# Single replacements in a minibinder against a hemerythrin-like domain-containing protein

The target was a hemerythrin-like domain-containing protein.

Target sequence: MKTILDFEQWPLDLLIDYALKIHHRSIREDGPEILDLLQRVAQVHKDDVPDLQKVADHFRNSLADLDMHLQKEENILFPFCLEMYEAYREGEQAPSFHCGSVQGPISVMMAEHADETERHQRIAQLTNDYTTPEDADEDYREAMRLLKDFRLRLEEHTRVENEVIFPMAMQVEMACR

Starting binder sequence: MSDMVREGVEIVRFARDLPPEIINNLILAVAAGMRLRGASRDEAREFADVLLEDFKGLPEAVEILKEFRNQ

The two are predicted to dock like this:
């Protein structure tokens, strides 16, 4: 029997904790290691697969942008969402947000997600969908596997936030007004 | 215990008082993520063994954890 994942059934505080511990943590822990391997592989293959240096450059920029993006969620948006959710559960008036509503910051986060989705689509194109020749060395095969798996986890992060966390946060804000 | 296992155990424990169907969903989601991160056989066993003690009264959670443990 297979249980189907249904994030929409989860309470907002669990969803935020999941995003922090599973998505944000793994991006920060795994990203630098993947970049290091990718840069070494790009150097080894600079003459036969020169596009790998472009891939490494795109991935480095992705990690830098993600670091700033995650800090905004971790330090500003999610703490406010948690305060608001607690007020909602207790039947109290929600705290005031600096910009009046979470909708503005959420729109910015969603735009940044779209930028990262496009960047990782570009990485997939440059790697021909993360393929390697049959005789590729182990590091090259591992770099492509890790990069593909990183994208899949980033896609889950984007989906959970865009489709579940952010809509739920806006609903909670509306209910607490 | 690796950071991956520690974080996975912590989030499932956070949910311990929620309905069993949510706990089951969460265990599946965390386990799937660990697989994508390349969790070792030892990491999968450690994750499952810790949570089996915590959730032994929830039959579906036990089934999910045993299946993950045995991959």
């Amino acid at each position: 029997m297979k249980t189907i994942l249904d994030f929409e059934q989860w309470p907002l505080d669990l969803l935020i904790d999941y995003a922090l511990k599973i998505h944000h943590r793994s991006i920060r822990e795994d990203g630098p290691e993947i970049l290091d391997l990718l840069q070494r592989v790009a150097q080894v293959h600079k003459d036969d697969v020169p596009d790998l240096q472009k891939v490494a450059d795109h991935f480095r920029n992705s990690l830098a942008d993600l670091d700033m993006h995650l800090q905004k969620e971790e330090n500003i948006l999610f703490p406010f969402c948690l305060e608001m959710y607690e007020a909602y559960r207790e039947g109290e008036q929600a705290p005031s947000f600096h910009c009046g509503s979470v909708q503005g910051p959420i729109s910015v986060m969603m735009a940044e997600h779209a930028d990262e989705t496009e960047r990782h689509q570009r990485i997939a194109q440059l790697t021909n969908d993360y393929t390697t020749p049959e005789d590729a060395d182990e590091d090259y095969r591992e770099a492509m596997r890790l990069l593909k798996d990183f994208r899949l986890r980033l896609e889950e992060h984007t989906r959970v936030e865009n489709e579940v966390i952010f809509p739920m946060a806006m609903q909670v804000e509306m209910a607490c007004r | 215990m690796s950071d991956m296992v520690r974080e996975g155990v912590e989030i499932v424990r956070f949910a311990r008082d929620l309905p069993p169907e949510i706990i089951n969903n969460l265990i599946l989601a965390v386990a799937a993520g660990m697989r994508l991160r390349g969790a070792s056989r030892d990491e999968a066993r450690e994750f499952a063994d810790v949570l089996l003690e915590d959730f032994k009264g929830l039959p579906e959670a036990v089934e999910i954890l045993k299946e993950f443990r045995n991959q």

All structures and binding changes described here were computed predictions, not laboratory measurements.

## Round 1: L26E

Glutamate replaced the binder's Leu26, which lay in helix 2 against the target's Trp10 and Tyr18. Predicted affinity was far lower than for the starting design, which was retained. The variant could not be placed reliably on the target, probably because a charged carboxylate suited this aromatic patch poorly.

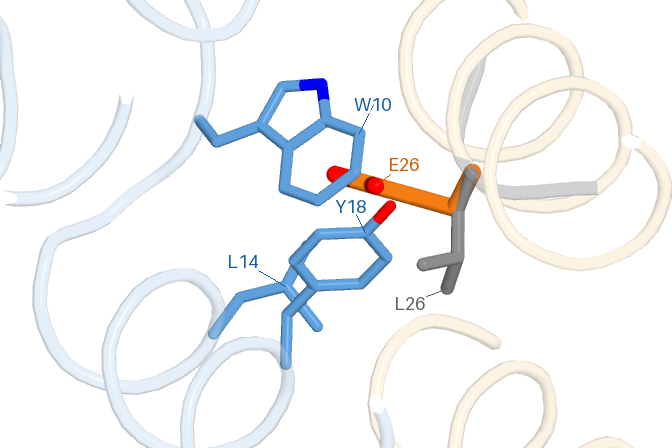
L26E laid onto the earlier pose, with the old side chain in gray, the new one in orange and target residues Trp10, Leu14 and Tyr18 in blue. Only one of the repeated predictions is pictured each time, with dashes for its possible hydrogen bonds; the text counts only contacts that most of the models share.

## Round 2: N25I

Asn25 in binder helix 2 became isoleucine. The asparagine had hydrogen-bonded to the backbone of target loop residues Ile4 and Asp6 and touched Leu5 and Trp10. Predicted binding was sharply reduced, and the replacement was dropped. No dependable complex emerged, plausibly because a hydrocarbon side chain cannot form those hydrogen bonds.

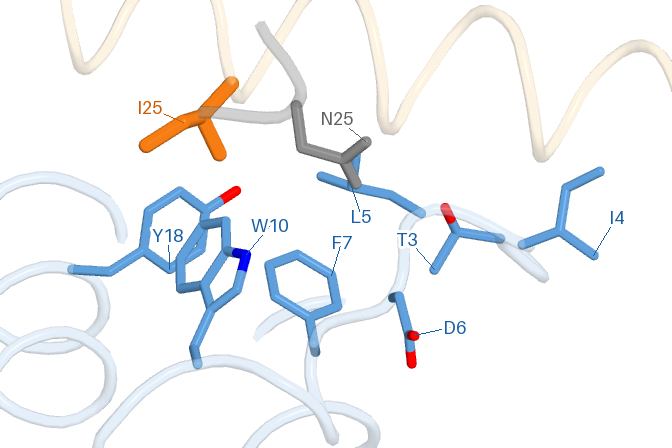
N25I beside the target's Ile4, Leu5, Asp6 and Trp10.

## Round 3: I11V

This round shortened the binder's Ile11, a helix 1 residue resting on the target's Leu14, Asp17 and Tyr18, to valine. The change was predicted to diminish binding greatly and was not kept. The binder's placement became uncertain. Valine is only one carbon smaller, so the site may have needed isoleucine's full reach.

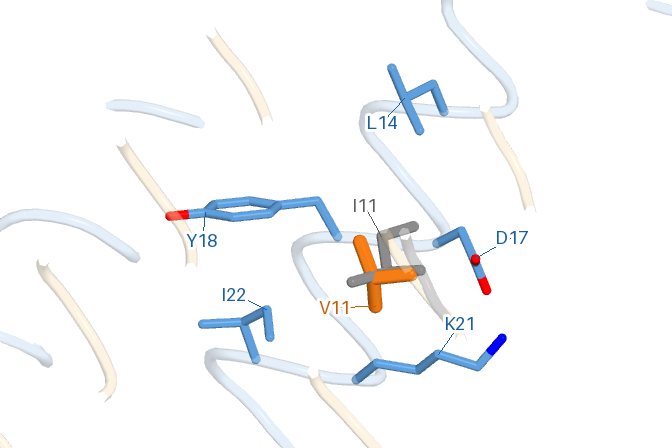
I11V overlaid on the earlier pose, near the target's Leu14, Asp17 and Tyr18.

## Round 4: L36I

Leu36, which met the target's Leu152 and Arg153 from binder helix 2, was exchanged for isoleucine. Predicted affinity was lower, so leucine stayed. Ile36 still touched Arg153 but contacted the target's Asp149 in place of Leu152. Branching nearer the backbone apparently cost it a useful hydrophobic partner.

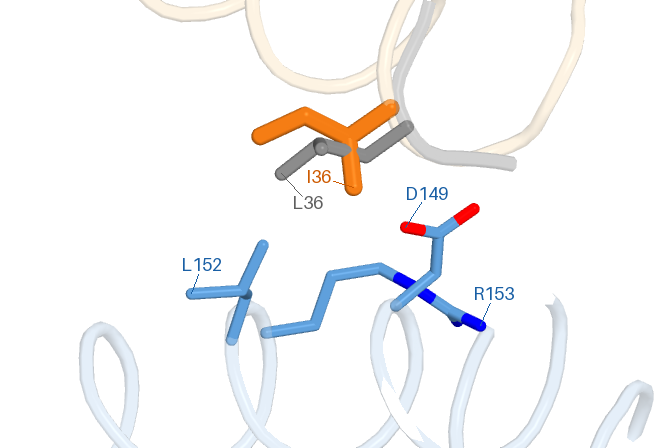
L36I with the target's Asp149, Leu152 and Arg153.

## Round 5: E60S

In binder helix 4, serine replaced Glu60, a hydrogen-bond partner of the target's Thr3. Predicted binding was greatly reduced, and the starting sequence remained the best design so far. The modelled complex was too uncertain to interpret, but serine was probably too short to reach Thr3.

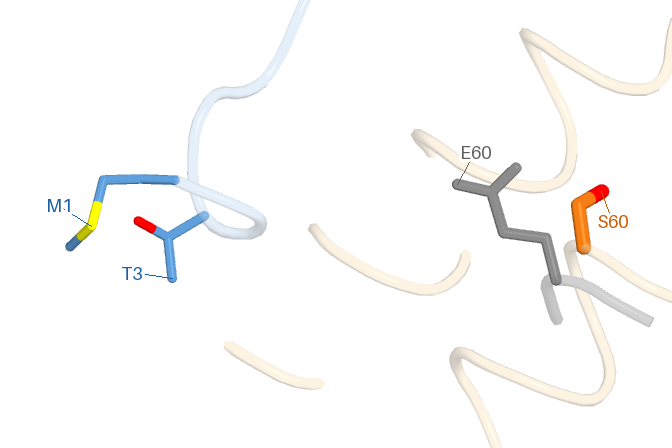
E60S with the target's Met1 and Thr3.

## Round 6: R37Q

Arg37 in binder helix 2 was changed to glutamine. It had formed salt bridges with the target's Glu29 and Asp30 while lying against Ser26 and the similarly charged Arg153. The variant had much lower predicted affinity and was set aside. It had no well-defined position on the target, suggesting that the salt bridges had outweighed any repulsion from Arg153.

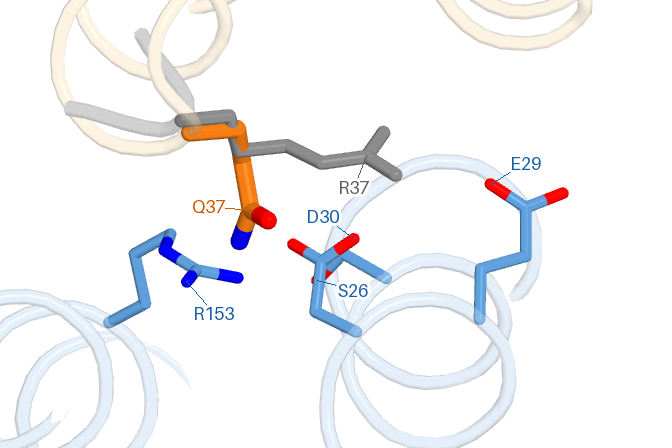
R37Q superimposed on the earlier pose, with the target's Ser26, Glu29, Asp30 and Arg153.

## Round 7: I22T

Threonine took the place of the binder's Ile22, which leaned on the target's Trp10 from helix 2. This was predicted to diminish binding severely, and isoleucine was kept. No trustworthy arrangement was obtained. A smaller, more polar side chain presumably covered the tryptophan ring less well.

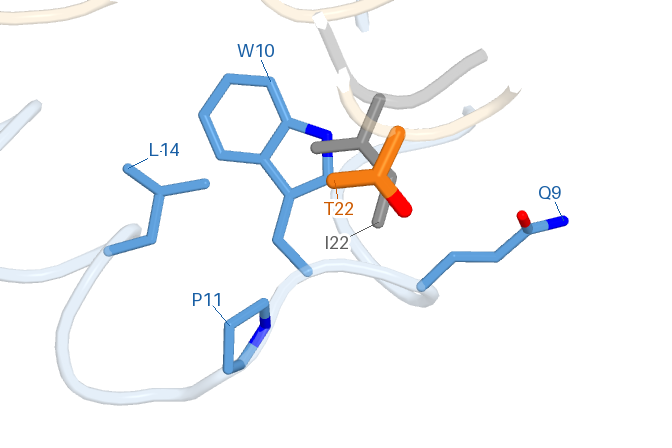
I22T near the target's Gln9, Trp10, Pro11 and Leu14.

## Round 8: F14L

Phe14 in binder helix 1, in contact with the target's Asp13 and Leu14, became leucine. Predicted affinity was far lower, and the replacement was discarded. The variant did not dock convincingly, which suggested that hydrophobicity alone could not substitute for the broad, flat ring.

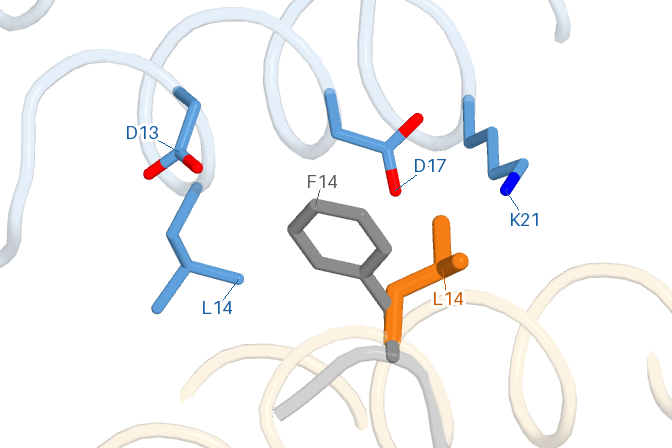
F14L laid onto the earlier pose, beside the target's Asp13, Leu14, Asp17 and Lys21.

## Round 9: R37G

Glycine replaced the binder's Arg37, the helix 2 partner of the target's Glu29 and Asp30. Predicted binding was strongly reduced, so arginine remained. The new contacts could not be assigned reliably. Like glutamine, glycine lacked the positive charge, and its flexibility may also have loosened the helix.

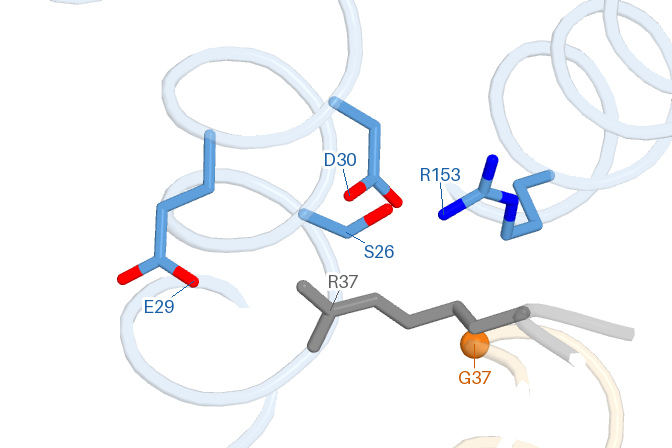
R37G with the target's Ser26, Glu29, Asp30 and Arg153.

## Round 10: F14P

The binder's Phe14, which covered the target's Asp13 and Leu14, was next changed to proline. With a much lower predicted affinity, the variant was not carried forward. Its binding mode was unresolved. Proline removed the ring, as leucine had, and probably also distorted helix 1 because it lacks a backbone amide hydrogen.

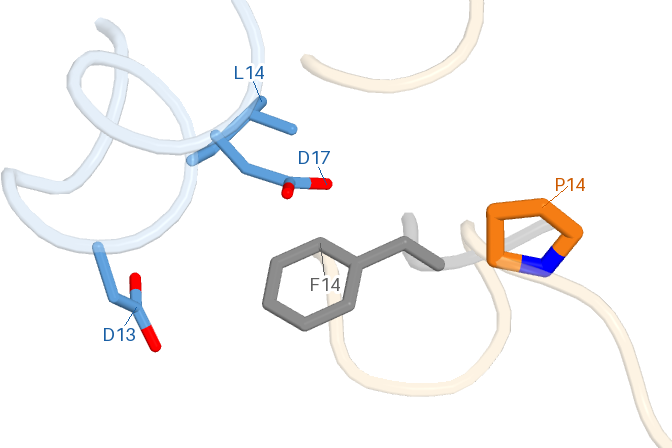
F14P overlaid on the earlier pose, near the target's Asp13, Leu14 and Asp17.

## Round 11: I11R

Arginine was introduced at binder position 11, where isoleucine had contacted the target's Leu14, Asp17 and Tyr18. Predicted binding was heavily reduced, leaving the starting sequence as the best design so far. No credible complex was modelled, despite the possibility of pairing with Asp17. Together with I11V, this pointed to a need for a closely fitting nonpolar side chain.

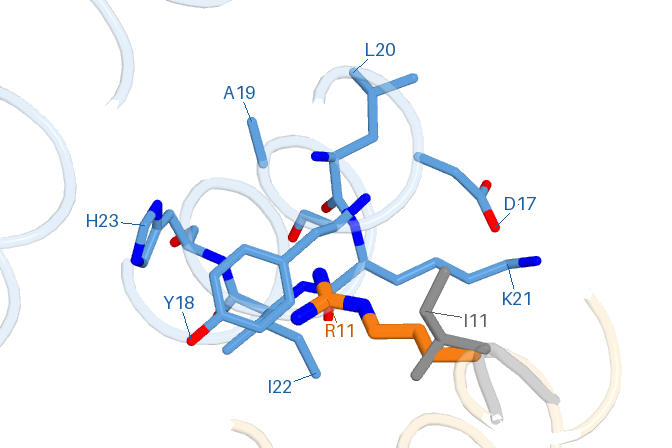
I11R superimposed on the earlier pose, with the target's Asp17, Tyr18, Lys21 and Ile22.

## Round 12: E7D

Glu7 in binder helix 1, which lay against the target's Arg25 and formed a salt bridge with it, was shortened to aspartate. Predicted affinity was far higher, and this variant became the best design so far.

Asp7 kept both interactions with Arg25, although it sat near the negative charge of the target's Glu29. Elsewhere, the binder's Asn24 gained contact with the target's Thr3. A shorter acid may have held the salt bridge with less loss of flexibility, but the contacts did not explain so large an effect.

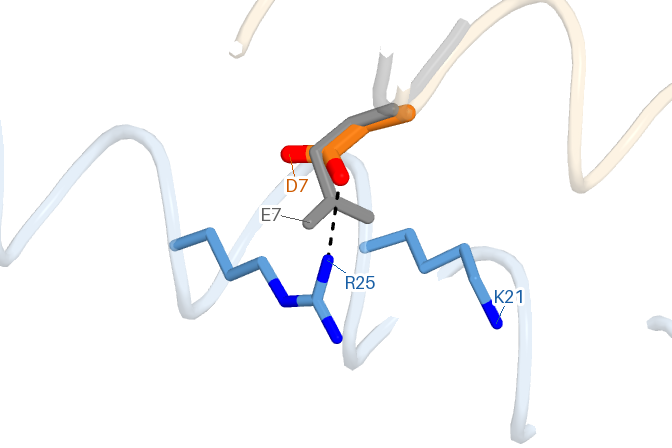
E7D with the target's Lys21 and Arg25.

## Round 13: L26V

In the E7D design, the binder's Leu26 touched the target's Trp10, Leu14 and Tyr18, and this round replaced it with valine. Predicted binding was essentially unchanged, and leucine was retained.

Val26 reached only Trp10. In helix 1, the binder's Asp7 and Ile11 gained contact with the target's Lys21, and its Glu10 formed a salt bridge with that lysine. Asp7 was no longer close to the target's Glu29, while Ile11 lost touch with the target's Leu14 and Asp17. These shifts may have balanced out. Read alongside L26E, the result suggested that nonpolar character mattered more here than size.

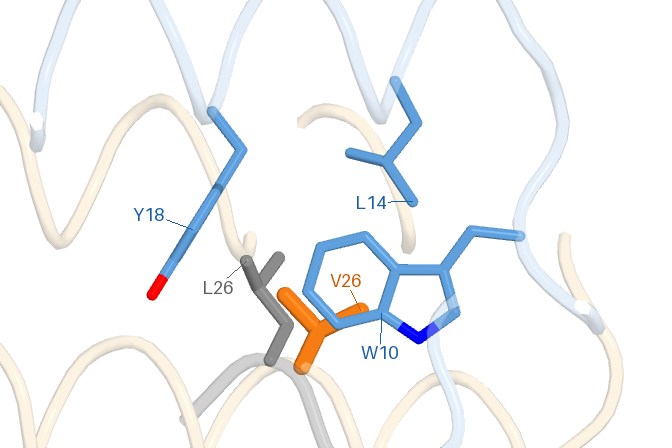
L26V beside the target's Trp10, Leu14 and Tyr18.

## Round 14: A29L

Ala29 in binder helix 2, which sat among the target's Phe7, Trp10 and Tyr18, was enlarged to leucine. The replacement was predicted to diminish binding greatly relative to the E7D design and was dropped. The binder's position became unreliable, probably because the aromatic cluster left little room beyond a methyl group.

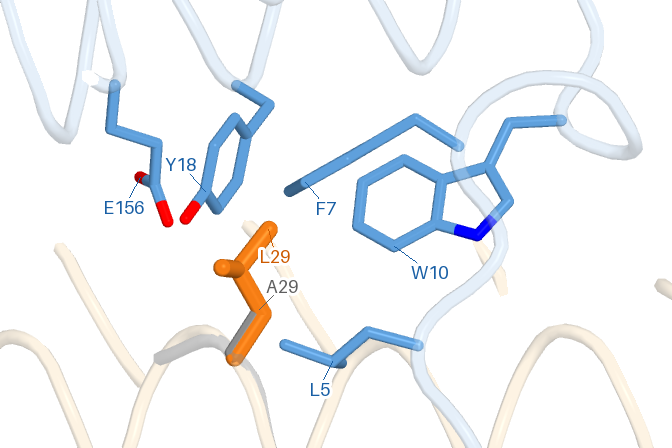
A29L laid onto the earlier pose, among the target's Leu5, Phe7, Trp10 and Tyr18.

## Round 15: N25T

Threonine replaced the binder's Asn25, which had bonded to the target backbone at Ile4 and Asp6 and rested on Leu5 and Trp10. Predicted affinity was lower than for the best design so far, so asparagine stayed.

Thr25 instead hydrogen-bonded to the target's Trp10. The binder's Asn24 lost the target's Thr3, and its Ala29 lost the target's Phe7 and Trp10. As with isoleucine, the likely cause was removal of the amide that held the target loop.

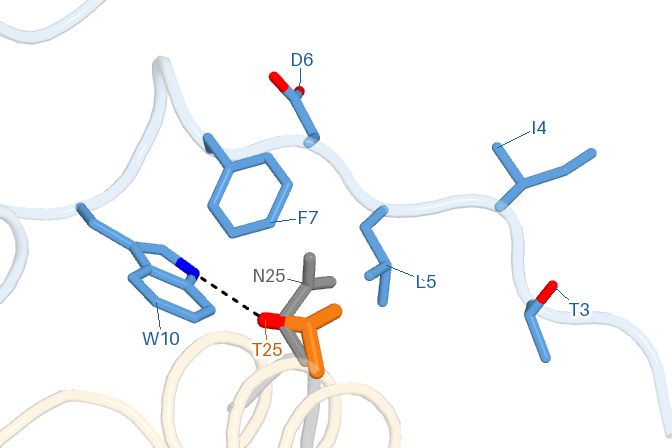
N25T near the target's Thr3, Ile4, Asp6, Phe7 and Trp10.

## Round 16: G33Q

Gly33 in binder helix 2, which only grazed the target's Arg153, became glutamine. Predicted binding was improved over the E7D design, and the replacement was kept.

Gln33 reached the target's Ile22, His23 and Glu156 and hydrogen-bonded to Glu156. The binder's Asn25 also gained a hydrogen bond to the target's Trp10. Glutamine probably filled unused space while supplying a polar partner, and it may have steadied the helix as well.

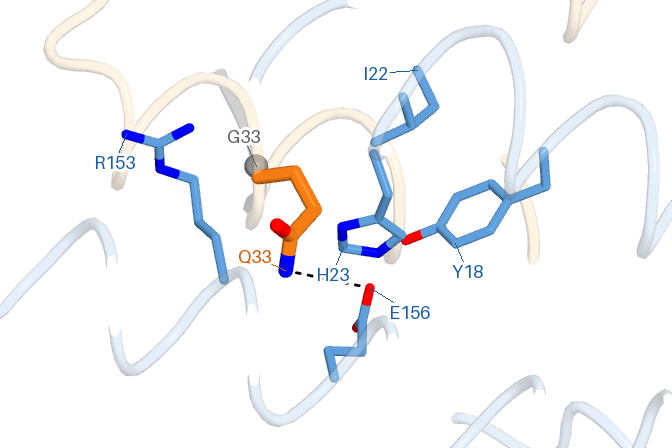
G33Q with the target's Ile22, His23, Arg153 and Glu156.

## The final design: E7D with G33Q

The best design overall carried E7D and G33Q. Its predicted affinity was far higher than that of the starting design, and its interface was modelled with confidence.

Final binder sequence: MSDMVRDGVEIVRFARDLPPEIINNLILAVAAQMRLRGASRDEAREFADVLLEDFKGLPEAVEILKEFRNQ

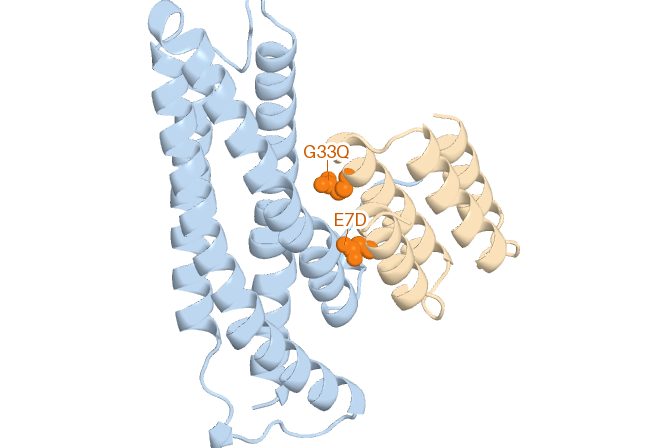
The whole final complex, with the target in pale blue, the binder in pale orange and the E7D and G33Q side chains as orange spheres.

## What the predictions favored for this target

The predictions favored a closely fitted nonpolar surface over the target's Trp10, Leu14 and Tyr18. On the binder, this meant isoleucine at positions 11 and 22, an aromatic ring at 14 and a small alanine at 29. Position 26 accepted leucine or valine, while position 36, facing the target's Leu152, did better with leucine than with isoleucine.

Around that surface, they favored polar side chains matched in length and charge. The binder's Asn25 and Glu60 held the target's N-terminal loop, and its Arg37 paired with the target's Glu29 and Asp30. Aspartate was preferred to glutamate at position 7, opposite the target's Arg25, and glutamine to glycine at position 33, within reach of the target's Glu156.

On this computed evidence, the changes to avoid in the binder were charged or polar residues at the nonpolar positions 11, 22 and 26, added bulk at 29, shorter side chains at 11 and 60, and loss of the ring at 14, the amide at 25 or the positive charge at 37.